Side-chain changes in a nanobody against a DUF7718 protein

The target is a DUF7718 domain-containing protein from Halobacteria.

Target sequence: MERFDSSDLGDYRGDTYLLVGFVEPDPHEYDEFDPAEDAVNYGWTLVQKAESPLDENVEIARMDTRHGQPHLDKEYLPRGTNEERKIFLEDGYSFERMRDYLLENWQKFADLHIHYNE

Starting nanobody (VHH) sequence: QVQLVESGGGLVQAGGSLRLSCAASGFTGYLLAVYWYRQAPGKEREWVAAINMGGGDTRYADSVKGRFTISRDNAKNTVYLQMNSLKPEDTAVYYCNVFILDGPRDFNYYWGQGTQVTVSA

Predicted structure:
């Protein structure tokens, strides 16, 4: 999937966070791409920025439409945690609704990430 | 009902020390993390320190590193903020903010009432 949008969420408890939107097919092949009409798949990833440019950013939570149904992936959970990583969402969960959900909840997801991984 | 008891605020001379406490009770789940915030007059509330109640890892805002130490007593569900080398710019109302798992998937934040810290020149 191709990046379509991003938001710098700023600093929170000593780390910096981003929200990155992505779509399929490639929006650069369109005069004006509308995710509601043109996207086959779409989503958003909440990311903790690496302190060094040599290190990879860390995915904390993701919402997307891949696998045929909208879902939330709780990337903040360590592997082998006794909790469901993937939460399926209702059909018709839009690109904007996914963004708004993550914007409303990103600090809680950041705190869960820190709790489980530090 | 979740209850937070903050204590340890007061008036102190620059260079002095204070120790704040935050005790949490009235919940059936788990205390996951405790945060200290402060708000000086005319300023936005700012984060000061954090402790992970699971592993005990700590974090600090740059403005307080080396001067403030956050610690815990898990048996009492209590967190302390030891504030050393206090400066007039540390003058603020200090708030305890707790992160609690109090249902199967119910992650909630609770705020204390705040305690005044005043550092005179």

The site on the target centres on a helical stretch that includes Lys108, Asp111, Leu112, Ile114, His115 and Tyr116. Around it lie the loop residues Arg13, Glu83 and Glu118, and Asp15 on a strand. All structures and binding outcomes described here come from computation, not experiment.

Numbering is sequential along each chain and follows no antibody scheme. Every change is in the binder, and each variant is compared with the parent, the best design up to that point.

1. Tyr35Trp with Gly54Thr is predicted to weaken binding greatly. In the parent, Tyr35 of CDR1 rests against target Arg13 and hydrogen-bonds to target Asp111, while Gly54 of CDR2 grazes target His115. The variant cannot be placed reliably on the target. Both replacements are larger, so crowding at either position is plausible.

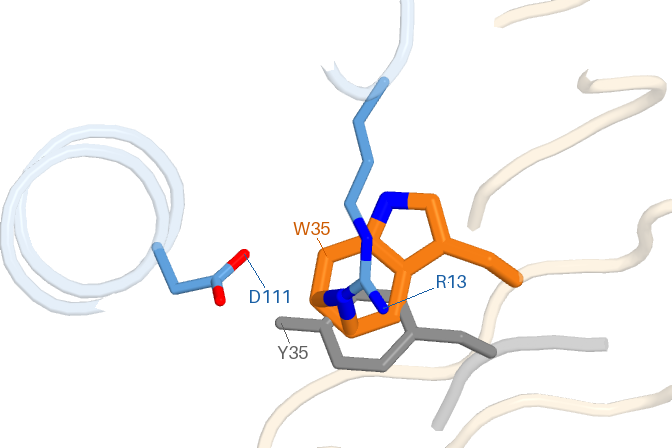
Tyr35Trp beside target Arg13 and Asp111, with the old side chain gray, the new one orange and target residues blue. The close-ups each come from a single predicted structure, whose polar contacts are dashed; only those that persist from model to model count as bonds in the text.

2. With Tyr35Glu and Phe107Ile, the modelled interaction gets much weaker. The parent's Phe107, in CDR3, lies against target Leu112 and hydrogen-bonds through its backbone to target Lys108. No dependable complex emerges for the variant. A glutamate near target Asp111 could be repelled, but the loss of either ring may also matter.

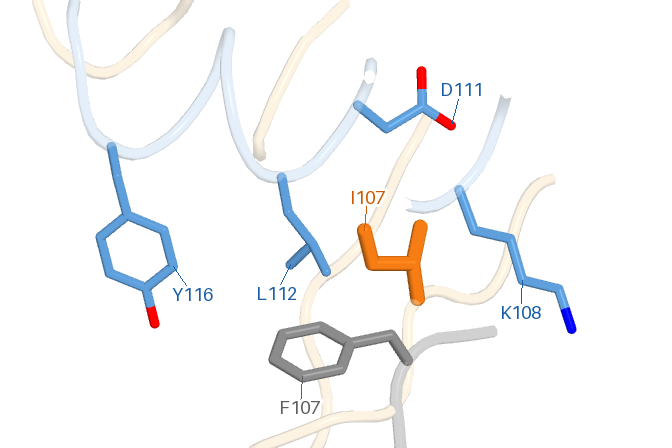
Phe107Ile with target Lys108, Asp111, Leu112 and Tyr116.

3. The variant carrying Gly55Ser and Leu101Glu is expected to be a much stronger binder, and becomes the parent. Neither old residue has a steady target contact. Binder Ser55 now hydrogen-bonds to the backbone of target Glu118, while binder Glu101 only brushes target Tyr116. The close approach of like charges between binder Asp57 and target Glu118 also disappears. The serine offers the readier explanation, but its effect is not isolated.

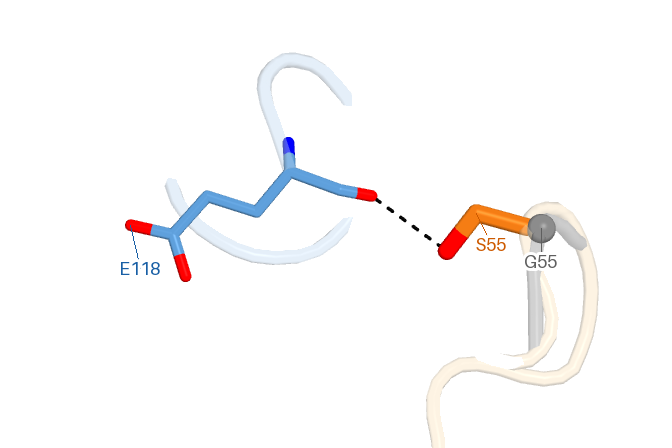
Gly55Ser next to target Glu118.

4. Asp57Ala is predicted to strengthen binding and is carried forward. Both side chains at this CDR2 position lean on target Glu118, so the contacts alone do not explain the gain. Removing a negative charge may relieve some remaining longer-range repulsion from that glutamate.

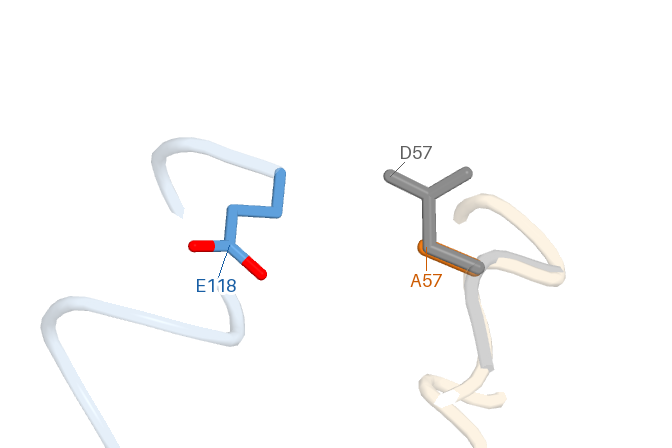
Asp57Ala next to target Glu118.

5. Combining Phe99Trp with Phe107Ile makes the modelled interaction far weaker. The parent's Phe99, in CDR3, sits against Lys108, Asp111 and Leu112 of the target helix, and its Phe107 shares that leucine. The variant has no trustworthy binding geometry. Tryptophan may be too large here, or isoleucine may cover the helix poorly.

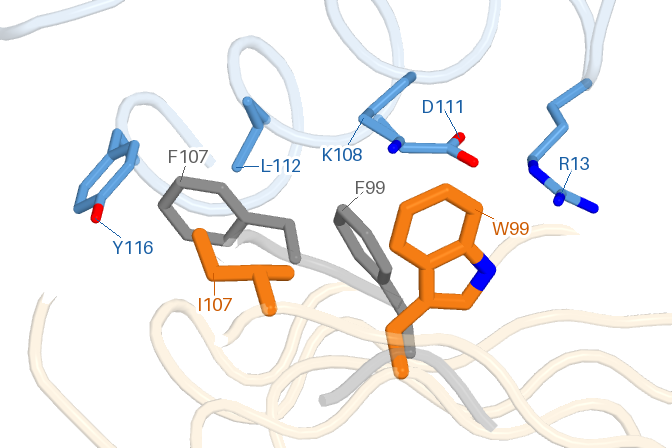
Phe99Trp and Phe107Ile laid onto the parent's pose, with target Arg13, Lys108, Asp111, Leu112 and Tyr116.

6. Arg105Gly plus Phe107Tyr is expected to give a stronger binder, and both changes are kept. Binder Arg105 forms a salt bridge with target Glu84 and touches target Ile87, but lies near the like-charged target Lys74; glycine merely skims target Glu83. Binder Tyr107 retains the phenylalanine's contacts, adds hydrogen bonds to target Glu83 and Tyr116, and packs against target Glu83 and Lys108. The new hydroxyl and relief of repulsion could both contribute, even though binder Glu101 now sits near the acidic target Glu83.

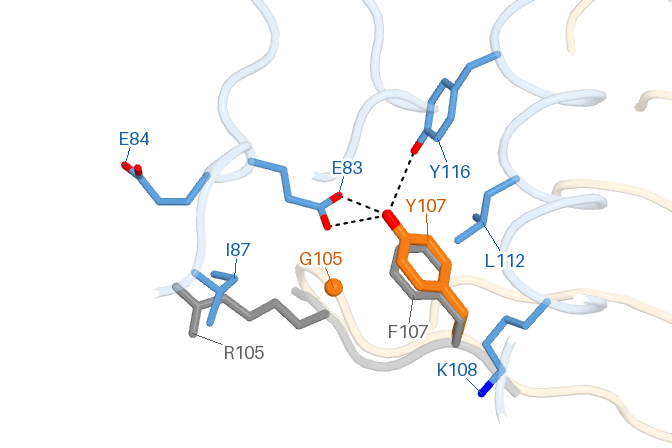
Phe107Tyr and Arg105Gly with target Glu83, Glu84, Ile87, Lys108, Leu112 and Tyr116.

7. Asn52His and Arg59Glu together sharply weaken predicted binding. The parent's Asn52 hydrogen-bonds to target His115 and the backbone of target Glu118. Its Arg59 forms salt bridges with target Asp15 and Glu118, bonds to the backbone of target Arg13 and rests on target Ile114. The variant finds no reliable placement. Charge reversal between acidic residues is a likely cause, though the histidine may share the blame.

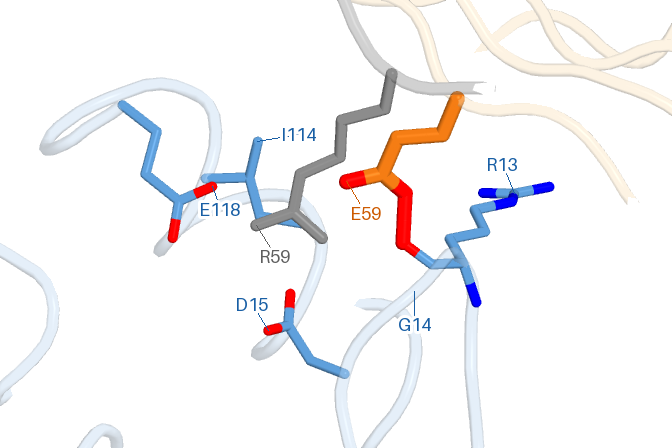
Arg59Glu among target Arg13, Gly14, Asp15, Ile114 and Glu118.

8. With Ser55Gly and Tyr107Thr, the modelled interaction gets weaker. Glycine gives up the hydrogen bond to target Glu118. Threonine keeps only the backbone bond to target Lys108, losing the ring's packing and the bonds to target Glu83 and Tyr116. Either loss could account for the result.

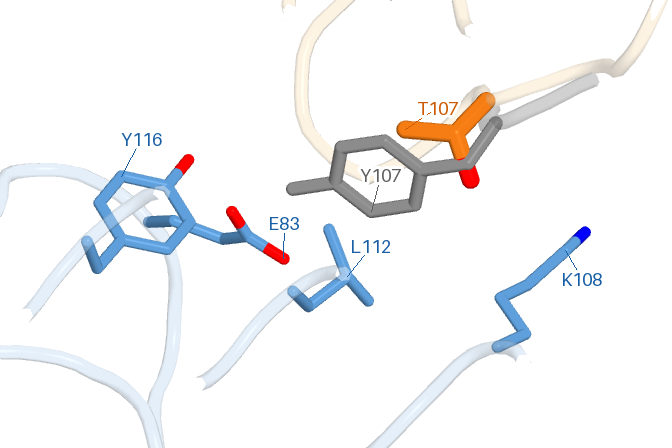
Tyr107Thr with target Glu83, Lys108, Leu112 and Tyr116.

9. Ser55Tyr with Arg59Asn is expected to make a far weaker binder. No convincing complex is obtained, so only the parent's contacts offer clues. Tyrosine may not fit where serine meets the target backbone, and the short, neutral asparagine cannot replace the salt bridges to target Asp15 and Glu118.

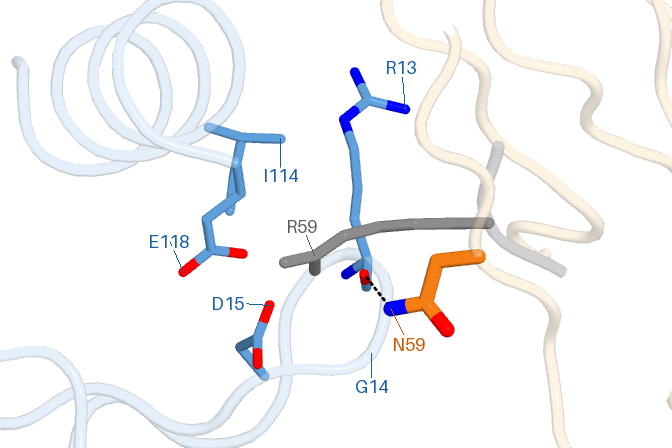
Arg59Asn among target Arg13, Gly14, Asp15, Ile114 and Glu118.

10. Tyr107Lys is predicted to weaken binding. Lysine forms a salt bridge with target Glu83, and keeps the backbone bond to target Lys108 and the contact with target Leu112. However, the hydrogen bond to target Tyr116 and some packing are gone. A complementary charge apparently does not repay what the ring and hydroxyl provide together.

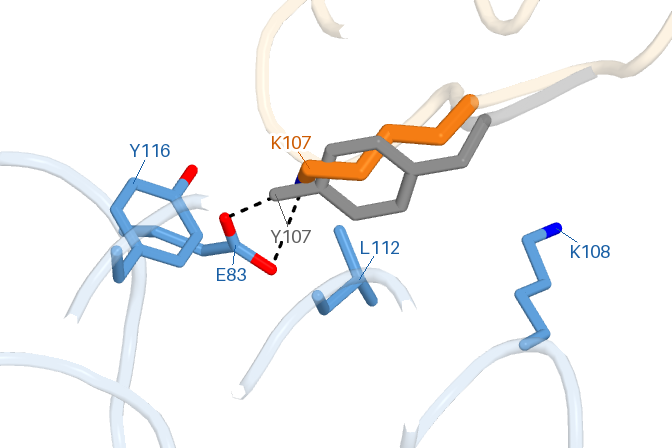
Tyr107Lys with target Glu83, Lys108, Leu112 and Tyr116.

11. Tyr35Ile leaves the modelled interaction weaker. In the current parent, Tyr35 simply lies against target Arg13, and isoleucine does too. Binder Tyr109 even gains contacts with target Gln107 and Asp111, so the contacts do not explain the decline. A flat aromatic ring may suit arginine's planar charged group better than a branched chain does.

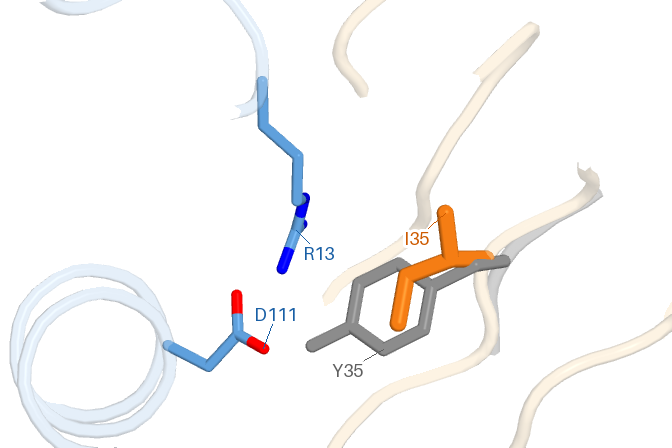
Tyr35Ile beside target Arg13 and Asp111.

12. The variant with Gly105Arg and Asn108Asp is expected to be a weaker binder. The restored arginine rests against target Glu83 without recovering its salt bridge to target Glu84. Binder position 108 has no lasting target contact before or after, and binder Tyr37 and Tyr109 gain some packing. The contacts give no clear cause, and neither change can be singled out.

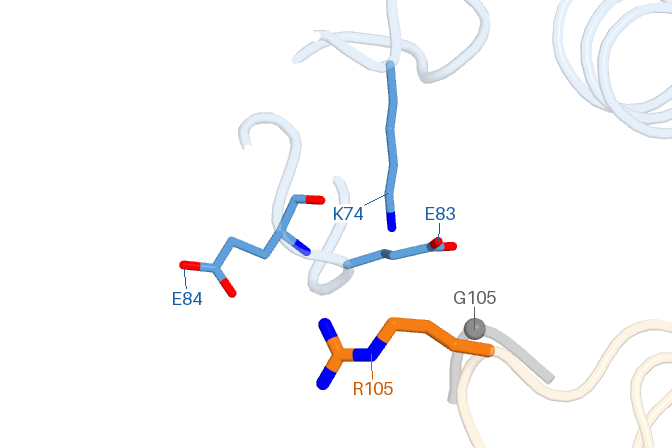
Gly105Arg near target Lys74, Glu83 and Glu84.

13. Tyr35Asn weakens predicted binding. Asparagine still touches target Arg13 and now hydrogen-bonds to it, as does binder Asn97, while binder Tyr107 loses its packing against target Glu83. Extra hydrogen bonds therefore need not improve a design. As with isoleucine, the missing aromatic ring is a plausible cost.

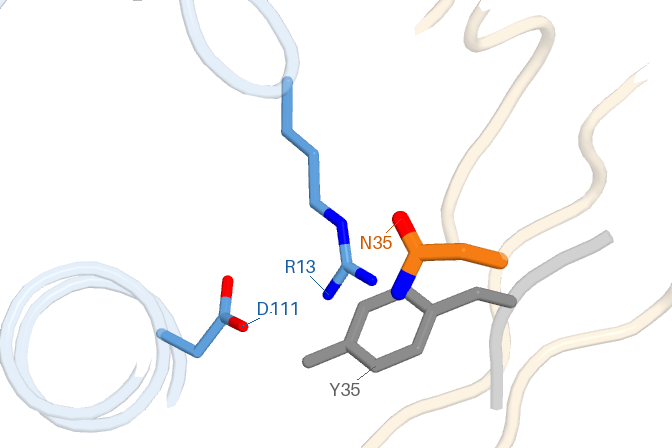
Tyr35Asn beside target Arg13 and Asp111.

14. When Gly54Ser accompanies Phe99Asp, the modelled interaction gets much weaker. The variant's position on the target is uncertain. Aspartate would remove the ring covering target Leu112 and put a negative charge beside target Asp111. That seems the likelier problem, although the serine near target His115 is not tested alone.

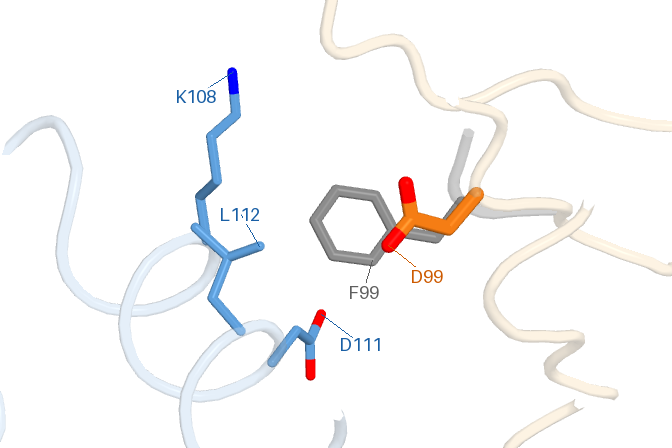
Phe99Asp laid onto the parent's pose, with target Lys108, Asp111 and Leu112.

15. Phe99Tyr is predicted to weaken binding greatly. Tyrosine stays against target Asp111 and Leu112 and hydrogen-bonds to the backbone of target Lys108, but neither it nor binder Tyr107 now packs against that lysine. Such a large cost for an added hydroxyl suggests a snug spot that prefers a nonpolar ring. The same substitution is thus accommodated at binder position 107 but not here.

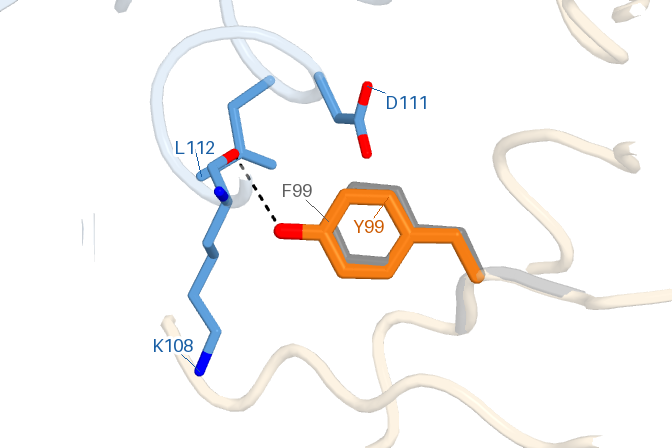
Phe99Tyr with target Lys108, Asp111 and Leu112.

16. Leu32Tyr is expected to yield a weaker binder. In CDR1, both residues lie against target His115 and bond to it through their backbone, and tyrosine also reaches target Leu112 and Tyr116. Meanwhile, binder Tyr107 loses its hydrogen bond and packing with target Glu83. The larger side chain may win its contacts at that residue's expense.

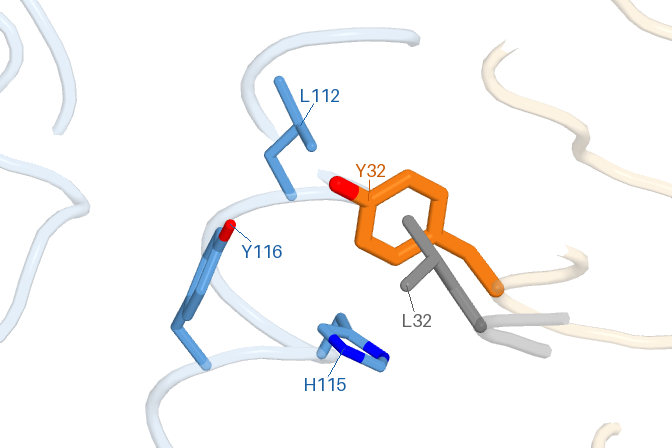
Leu32Tyr with target Leu112, His115 and Tyr116.

17. With Ser55Asn and Arg59Leu, the modelled interaction gets weaker. Asparagine only grazes target Glu118, without the serine's hydrogen bond. Leucine makes glancing contact with target Arg13 and Ile114 and forms no salt bridges, and binder Tyr107 stops packing against target Lys108. The lost polar contacts probably matter, though each change's share is unknown.

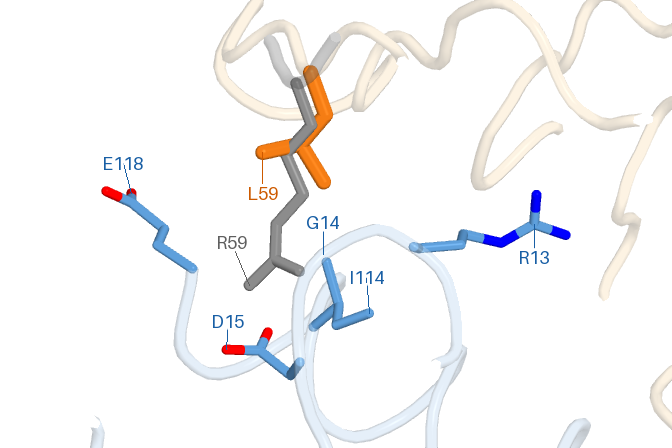
Arg59Leu among target Arg13, Gly14, Asp15, Ile114 and Glu118.

The best design overall is variant 6, which carries Gly55Ser, Asp57Ala, Leu101Glu, Arg105Gly and Phe107Tyr. It is predicted to bind much more strongly than the starting nanobody, and its interface is modelled with confidence.

Final sequence: QVQLVESGGGLVQAGGSLRLSCAASGFTGYLLAVYWYRQAPGKEREWVAAINMGSGATRYADSVKGRFTISRDNAKNTVYLQMNSLKPEDTAVYYCNVFIEDGPGDYNYYWGQGTQVTVSA

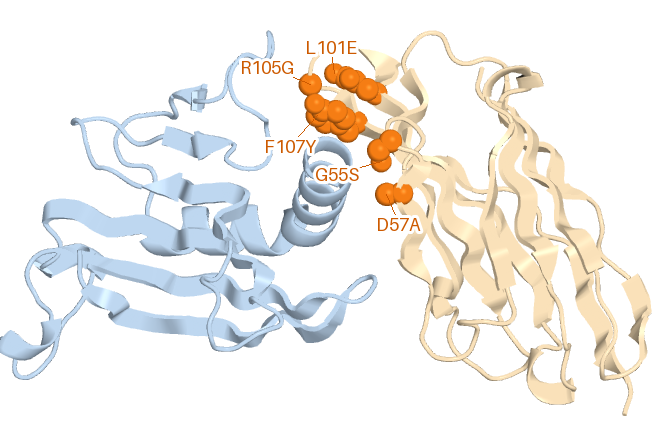
The final complex, with the target pale blue, the binder pale orange and side chains that differ from the start as orange spheres.

Along the target helix, the predictions favor closely fitted aromatic residues. Binder position 99 does best with phenylalanine, and position 107 with tyrosine, which both packs and bonds to target Glu83 and Tyr116. Binder Leu32, Asn52 and Tyr109 supply further helix contacts. Around target Arg13, tyrosine is preferred at binder position 35, alongside the framework residues Tyr37 and Trp47.

Facing target Asp15 and Glu118, the predictions favor a binder with a long, positive Arg59, a small hydrogen-bonding Ser55 and a neutral Ala57. Of these, only the alanine is tested alone, and binder Glu101 and Gly105 likewise enter only in pairs. The changes to avoid are those that put negative charge near this acidic patch, add bulk at binder position 32, add a hydroxyl at 99, or trade the rings at 35 and 107 for nonaromatic side chains, even ones offering a new hydrogen bond or salt bridge.